User: The target is the clamp loader small subunit from Shirahamavirus PTm1.

Target sequence: MNNQNELIDQIDYFPFLRAFWSTDGTYERLTNRAKQAHIRNLWQLLSRDQPQIMQMLNKEYNVAVMDAIHEASKHANRQPQYCYIKARPKNSKTLDRIKKFSPWVVNEFRTSNNLDLKDYEFFCDIEPDLVIASMDAIEKTLQQVKKPKKTKR

Starting minibinder: MRRRAFLRLKRELLEEFRRNLEEARERLSREFGKSSAFERFFNAIAQLAAEFFVESLSGLFTEEEMREIREEVMEIVEEFRERVREYVESQ

A model of the two together, with the target as the first chain:
């Protein structure tokens, strides 16, 4: 059970995004420091999906503005997949790559980011390249990279 | 039966949207006061909230029902924009 008085001074990006669109009180426990660590990434994500609207904010990264976006959007019965605008073309290579990660790698990624299966599926939809990069790094760590590094000339 | 249920659900959803937008307005007003920054940020956030709200209902309603919802969402947004402008321009 979450402690409403306990502040969260550090949070990883995927749990931050879950908190941003959640109504479970986690976002309200985040310190300004924790939020500022992700404000540029959040702005980039929102600008990708709503570029004309986000231009009105003109990269004026401000936690109070971030808080207001959270407040305005948290009770719209919003699922994270709603942020995935279908204007994006289907990328079969990305989908194929995601399917090929072993259950061990996927489980480690989910555990280290505190993501349930629905959260995982959501982040695969909205941030597939970041999910792939994270799972590629985990895969290398678990398998110990065997390929030689590029040789210098 | 479907129409009556839709009208009741729509009213409840729009009331929730209005409450959320009011909370955002209060938070921005507290931070920025009577300033053009408050108005500019609120206008952007209201548009984002409208887009998120409409998208969150995708697939749950007919095209006709969604058109009604979008129109009424935008009416609420314009109501708030006028309130914010009047506040910022007041002495």
């Amino acid at each position: 059970m979450n402690n409403q008085n306990e502040l969260i001074d550090q949070i990883d990006y995927f749990p931050f995004l879950r908190a941003f669109w959640s109504t479970d009180g986690t976002y309200e426990r985040l310190t300004n420091r924790a939020k500022q660590a992700h404000i540029r990434n959040l702005w980039q994500l929102l600008s990708r999906d709503q570029p004309q609207i986000m231009q009105m904010l003109n990269k004026e990264y401000n936690v109070a503005v971030m808080d207001a976006i959270h407040e305005a959007s948290k009770h719209a019965n919003r699922q994270p997949q709603y942020c995935y605008i279908k204007a994006r073309p289907k990328n079969s290579k990305t989908l194929d790559r995601i399917k090929k990660f072993s259950p061990w790698v996927v489980n480690e990624f989910r555990t280290s980011n505190n993501l349930d299966l629905k959260d995982y599926e959501f982040f695969c939809d909205i941030e597939p390249d970041l999910v792939i990069a994270s799972m590629d790094a985990i895969e290398k760590t678990l398998q110990q990279v065997k390929k030689p590094k590029k040789t210098k000339r | 039966m479907r129409r009556r249920a839709f009208l009741r659900l729509k009213r409840e959803l729009l009331e929730e949207f209005r409450r959320n937008l009011e909370e955002a307005r209060e938070r921005l007003s507290r931070e920025f006061g009577k300033s053009s920054a408050f108005e500019r940020f609120f206008n952007a956030i209201a548009q984002l909230a409208a887009e998120f709200f409409v998208e969150s209902l995708s697939g749950l309603f007919t095209e006709e029902e969604m058109r009604e919802i979008r129109e009424e969402v935008m009416e609420i947004v314009e109501e708030f924009r006028e309130r914010v402008r009047e506040y910022v321009e007041s002495q």

The structures and effects on binding discussed here are a prediction model's estimates, presumably reasonable but not measured.

What does L21S do to the binder?

Advisor: It is predicted to diminish binding, so the start remains the working design. L21, in helix 1, only grazes target A72, yet with serine the binder cannot be placed reliably. Leucine may be supporting the binder's own fold.

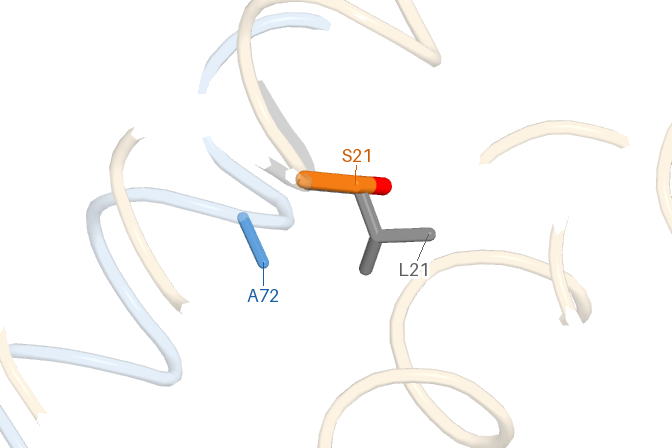
L21S near target A72, with the old side chain gray, the new one orange and the target blue. Each close-up shows one of several predicted models, with close polar atoms joined by dashes; the text goes by what most predictions agree on, which may be fewer bonds.

User: What about L28A, further along that helix?

Advisor: This design comes out far behind in the prediction, and L28 stays. Leucine rests against target V65 and A68, while the alanine version has no dependable placement. A methyl group is probably too short to cover this hydrophobic patch.

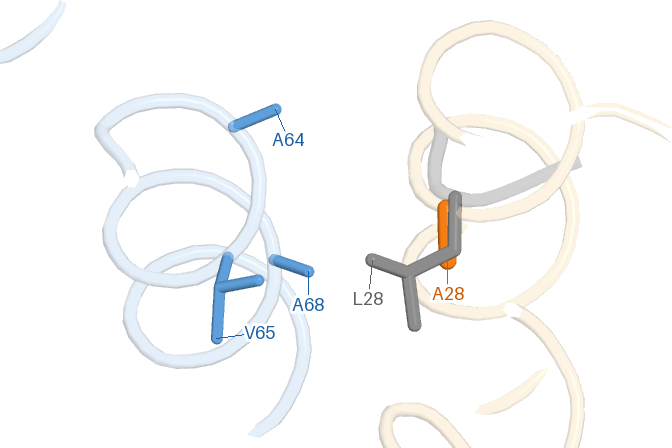
L28A laid onto the earlier pose, with target A64, V65 and A68.

User: And R27K?

Advisor: R27K is predicted to boost binding and enters the working design. Arginine forms salt bridges with target D67 and E71; lysine lies against both without those bridges. Meanwhile, binder E23 gains a salt bridge to target K74, which may compensate, though the contacts give no clear explanation.

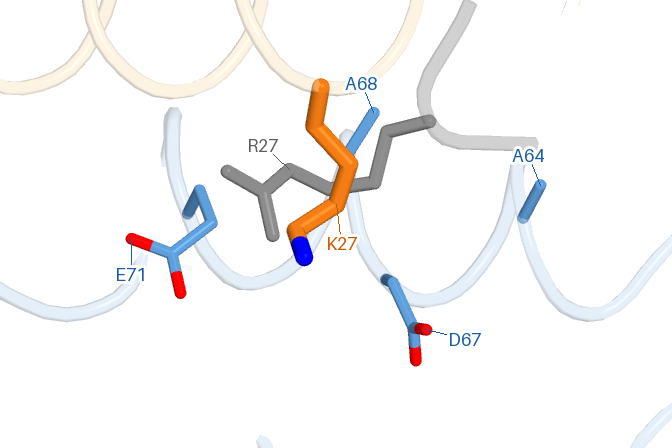
R27K with target A64, D67, A68 and E71.

User: How does I45V fare, in helix 2?

Advisor: It comes out ahead in the prediction and is kept. Valine touches target A68 and I69 just as isoleucine does, and the bridge from binder E23 to target K74 disappears. Being one carbon smaller, valine may fit this nonpolar surface more comfortably.

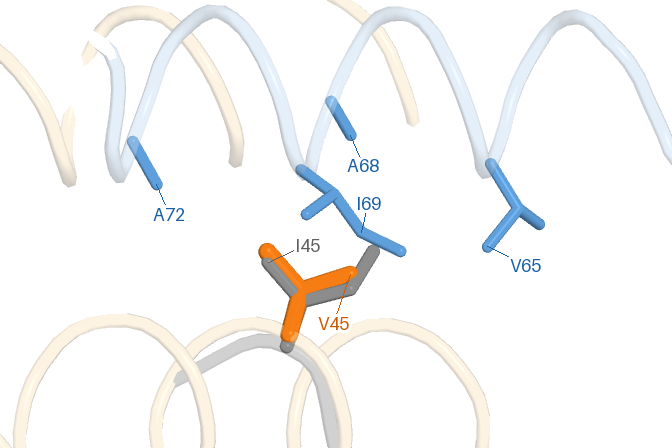
I45V with target V65, A68, I69 and A72, the old binder laid onto the new pose.

User: What happens with N20S?

Advisor: Predicted binding is about the same, so N20 stays. Both residues contact target A72 from helix 1. Serine gives up a hydrogen bond to target H75, while binder F52 picks up target S73. That bond seems dispensable, or its loss is offset.

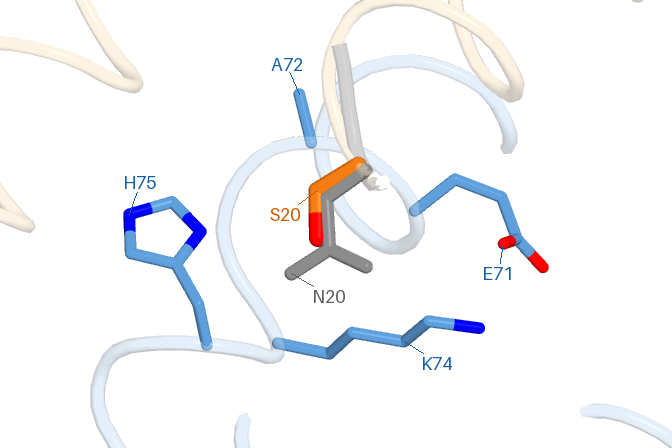
N20S with target E71, A72, K74 and H75, the old binder laid onto the new pose.

User: And K27L+F52L together?

Advisor: The pair is predicted to diminish binding and is dropped. At 27, leucine contacts target A64 and D67 instead of D67 and E71, removing a positive charge beside two acids. At 52, in helix 2, contacts with target W21, L46 and R78 give way to Y84. Hydrogen bonds from binder E16 and R40 also go, as does binder L48's contact with target I53. Neither mutation can be blamed alone.

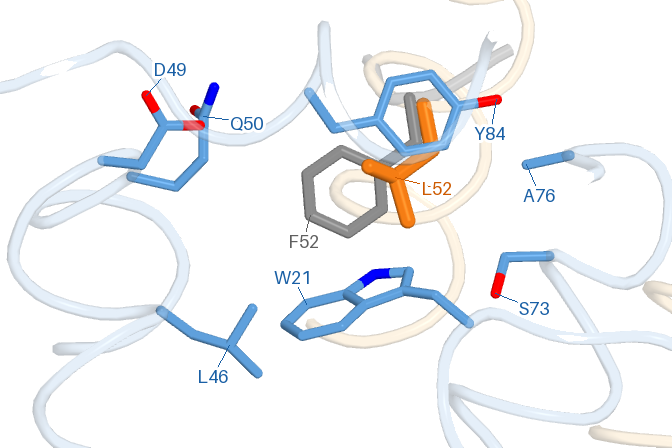
F52L with target W21, L46, D49, Q50, S73, A76 and Y84.

User: What does E23R do?

Advisor: In the prediction it comes out ahead, and it joins the working design. Glutamate on helix 1 sits close to target E71, negative against negative. Arginine forms a salt bridge there, so the gain plausibly comes from turning repulsion into attraction.

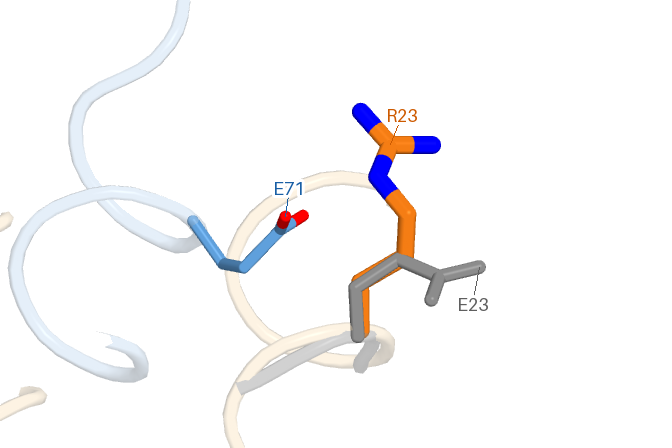
E23R beside target E71.

User: How about A49S?

Advisor: Serine is predicted to diminish binding, so A49 remains. It preserves alanine's contact from helix 2 to target A72 and adds hydrogen bonds to that residue's backbone and to target H75, while binder F52 loses target L46. Stripping water from a hydroxyl may cost more here than the new bonds repay.

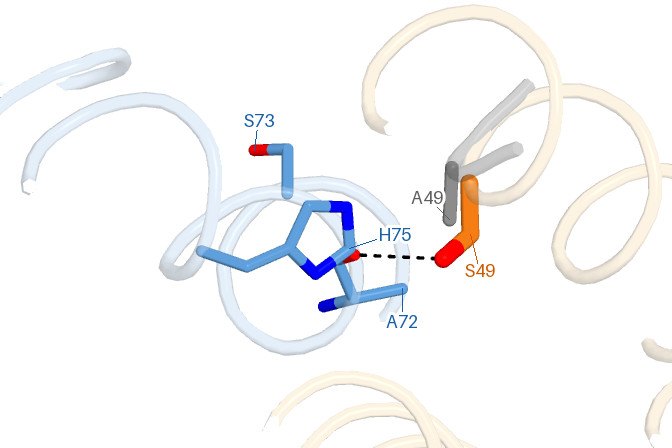
A49S with target A72, S73 and H75.

User: What comes of A44I+F52L?

Advisor: This design comes out ahead in the prediction, and both mutations are carried forward. I44, in helix 2, meets target M56 and L57 as alanine does, but offers more hydrophobic surface. F52 lies against target L46 and S73, whereas L52 only brushes D49, S73, Y84 and I85. Binder L48 loses target I53 and M54, and binder E55 nears the similarly charged target D49. Fuller packing at 44 might outweigh these changes, but neither mutation is tested alone.

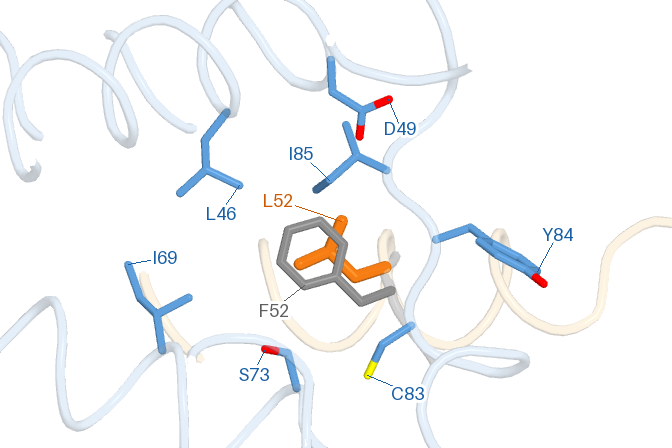
F52L with target L46, D49, I69, S73, C83, Y84 and I85.

User: And E16D+N20S, both in helix 1?

Advisor: The prediction is essentially level, leaving the working design unchanged. The shorter aspartate loses E16's hydrogen bond to the backbone of target A76 and finds no lasting partner. Serine keeps target A72 but loses N20's bond to the backbone of target K74. These bonds appear to add little.

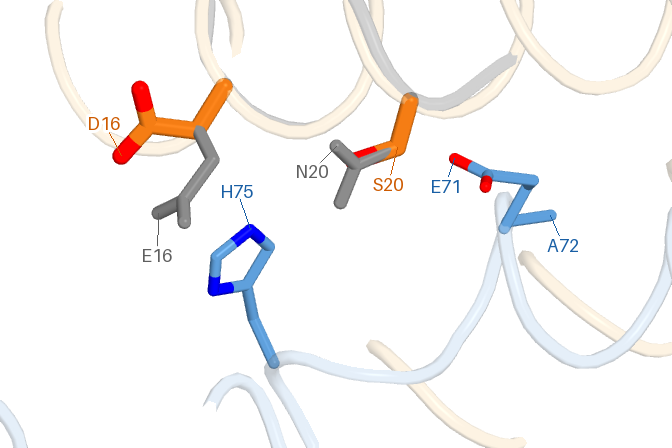
E16D+N20S with target E71, A72 and H75, the old binder laid onto the new pose.

User: What about Q47F?

Advisor: It is predicted to diminish binding sharply and is discarded. Glutamine, in helix 2, rests on target I53. Phenylalanine touches both I53 and Q50 of the target, and binder L48 regains I53, so the contacts don't explain the drop. A rigid, nonpolar ring may suit this site less than a flexible amide.

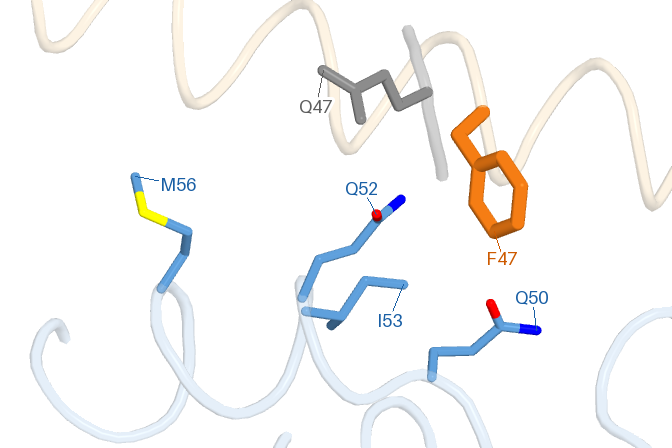
Q47F with target Q50, Q52, I53 and M56.

User: How does L21F do?

Advisor: It comes out behind in the prediction, so leucine stays. The ring makes fuller contact with target A72, and binder L52 reaches target W21. The added bulk could disturb the packing of the binder's helices.

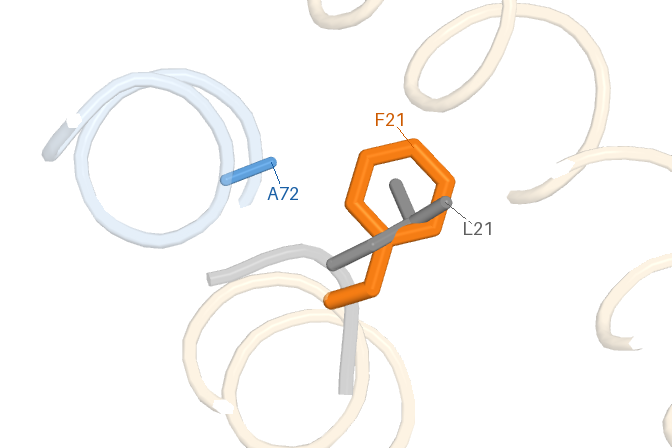
L21F beside target A72.

User: And F53L, in helix 2?

Advisor: Predicted binding hardly moves, and F53 is retained. Leucine loses the ring's contact with target H75. Binder E16 and N20 lose their bonds to the target backbone, but N20 now bonds to H75 and binder L48 touches target I53. These trades may cancel.

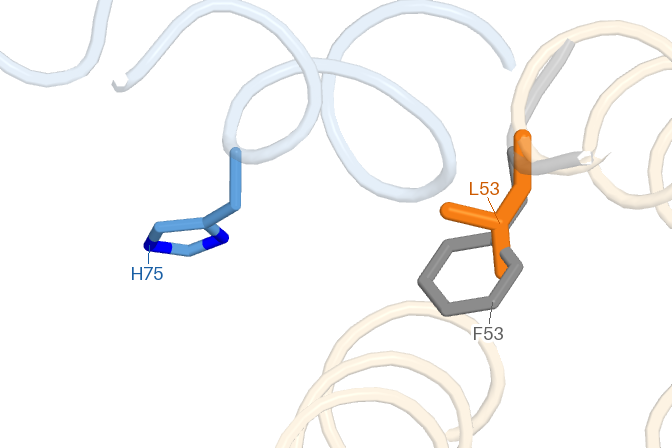
F53L beside target H75.

User: What does L21Y do?

Advisor: Tyrosine is predicted to diminish binding and is not adopted. Like leucine, it only skims target A72. Binder L52 gains target Y84, while binder E16 loses its bond to target A76. With serine and both aromatics behind, position 21 seems to prefer a medium-sized aliphatic side chain.

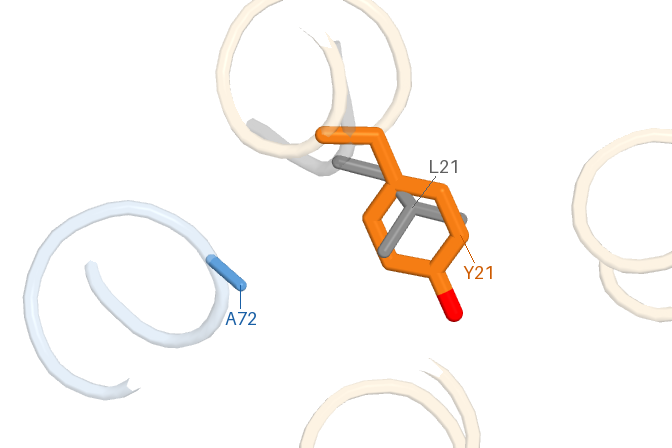
L21Y beside target A72.

User: And Q47V?

Advisor: Valine comes out far behind in the prediction, so Q47 stays. It loses glutamine's contact with target I53 and makes no consistent replacement. Binder L48 and E51 both lose target Q50, although binder L52 gains target Y84 and binder E55 is no longer near target D49. Taken with Q47F, this suggests that the site needs both reach and polarity.

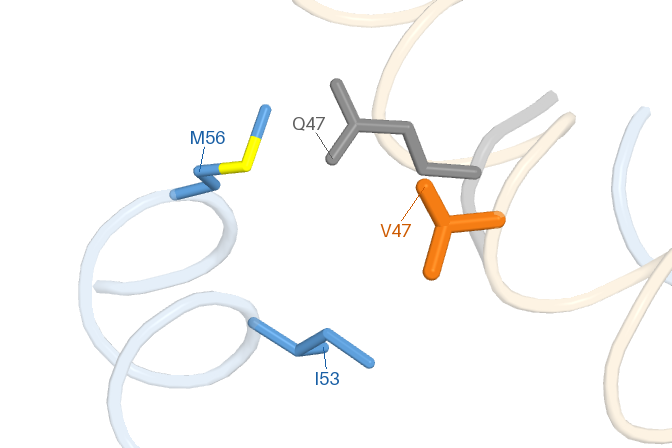
Q47V with target I53 and M56.

User: Which design is best overall, and what does this target want?

Advisor: The working design, R27K+I45V+E23R+A44I+F52L, comes out far ahead of the start in the prediction, with a confidently modelled interface.

Its sequence: MRRRAFLRLKRELLEEFRRNLERAREKLSREFGKSSAFERFFNIVAQLAAELFVESLSGLFTEEEMREIREEVMEIVEEFRERVREYVESQ

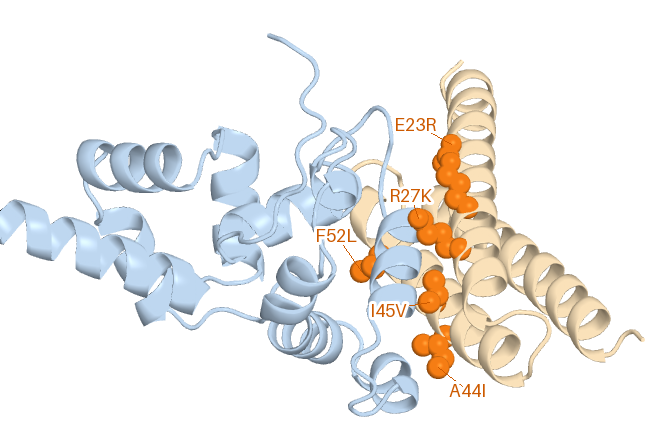
The whole final complex, with the target pale blue, the binder pale orange and the mutated side chains as orange spheres.

The predictions favor two helices presenting a hydrophobic face. Binder L28 covers target V65 and A68, flanked by binder A24, F32 and F41. Along helix 2, I44 meets target M56 and L57, V45 and L48 meet target I69, and A49 sits on target A72. Size appears to matter: leucine is preferred to alanine at 28, but valine to isoleucine at 45. I44 and L52 are supported only as a pair.

Beside that face, the predictions favor positive side chains, R23 and K27, near the target's acidic D67 and E71, even though R23 touches E71 without a salt bridge in the final model. They also favor glutamine at 47, against target I53, and tolerate the mutations tried at 16, 20 and 53. They argue against trimming L28, putting valine or phenylalanine at 47, placing an acid at 23 or a hydroxyl at 49, and making position 21 small and polar or aromatic.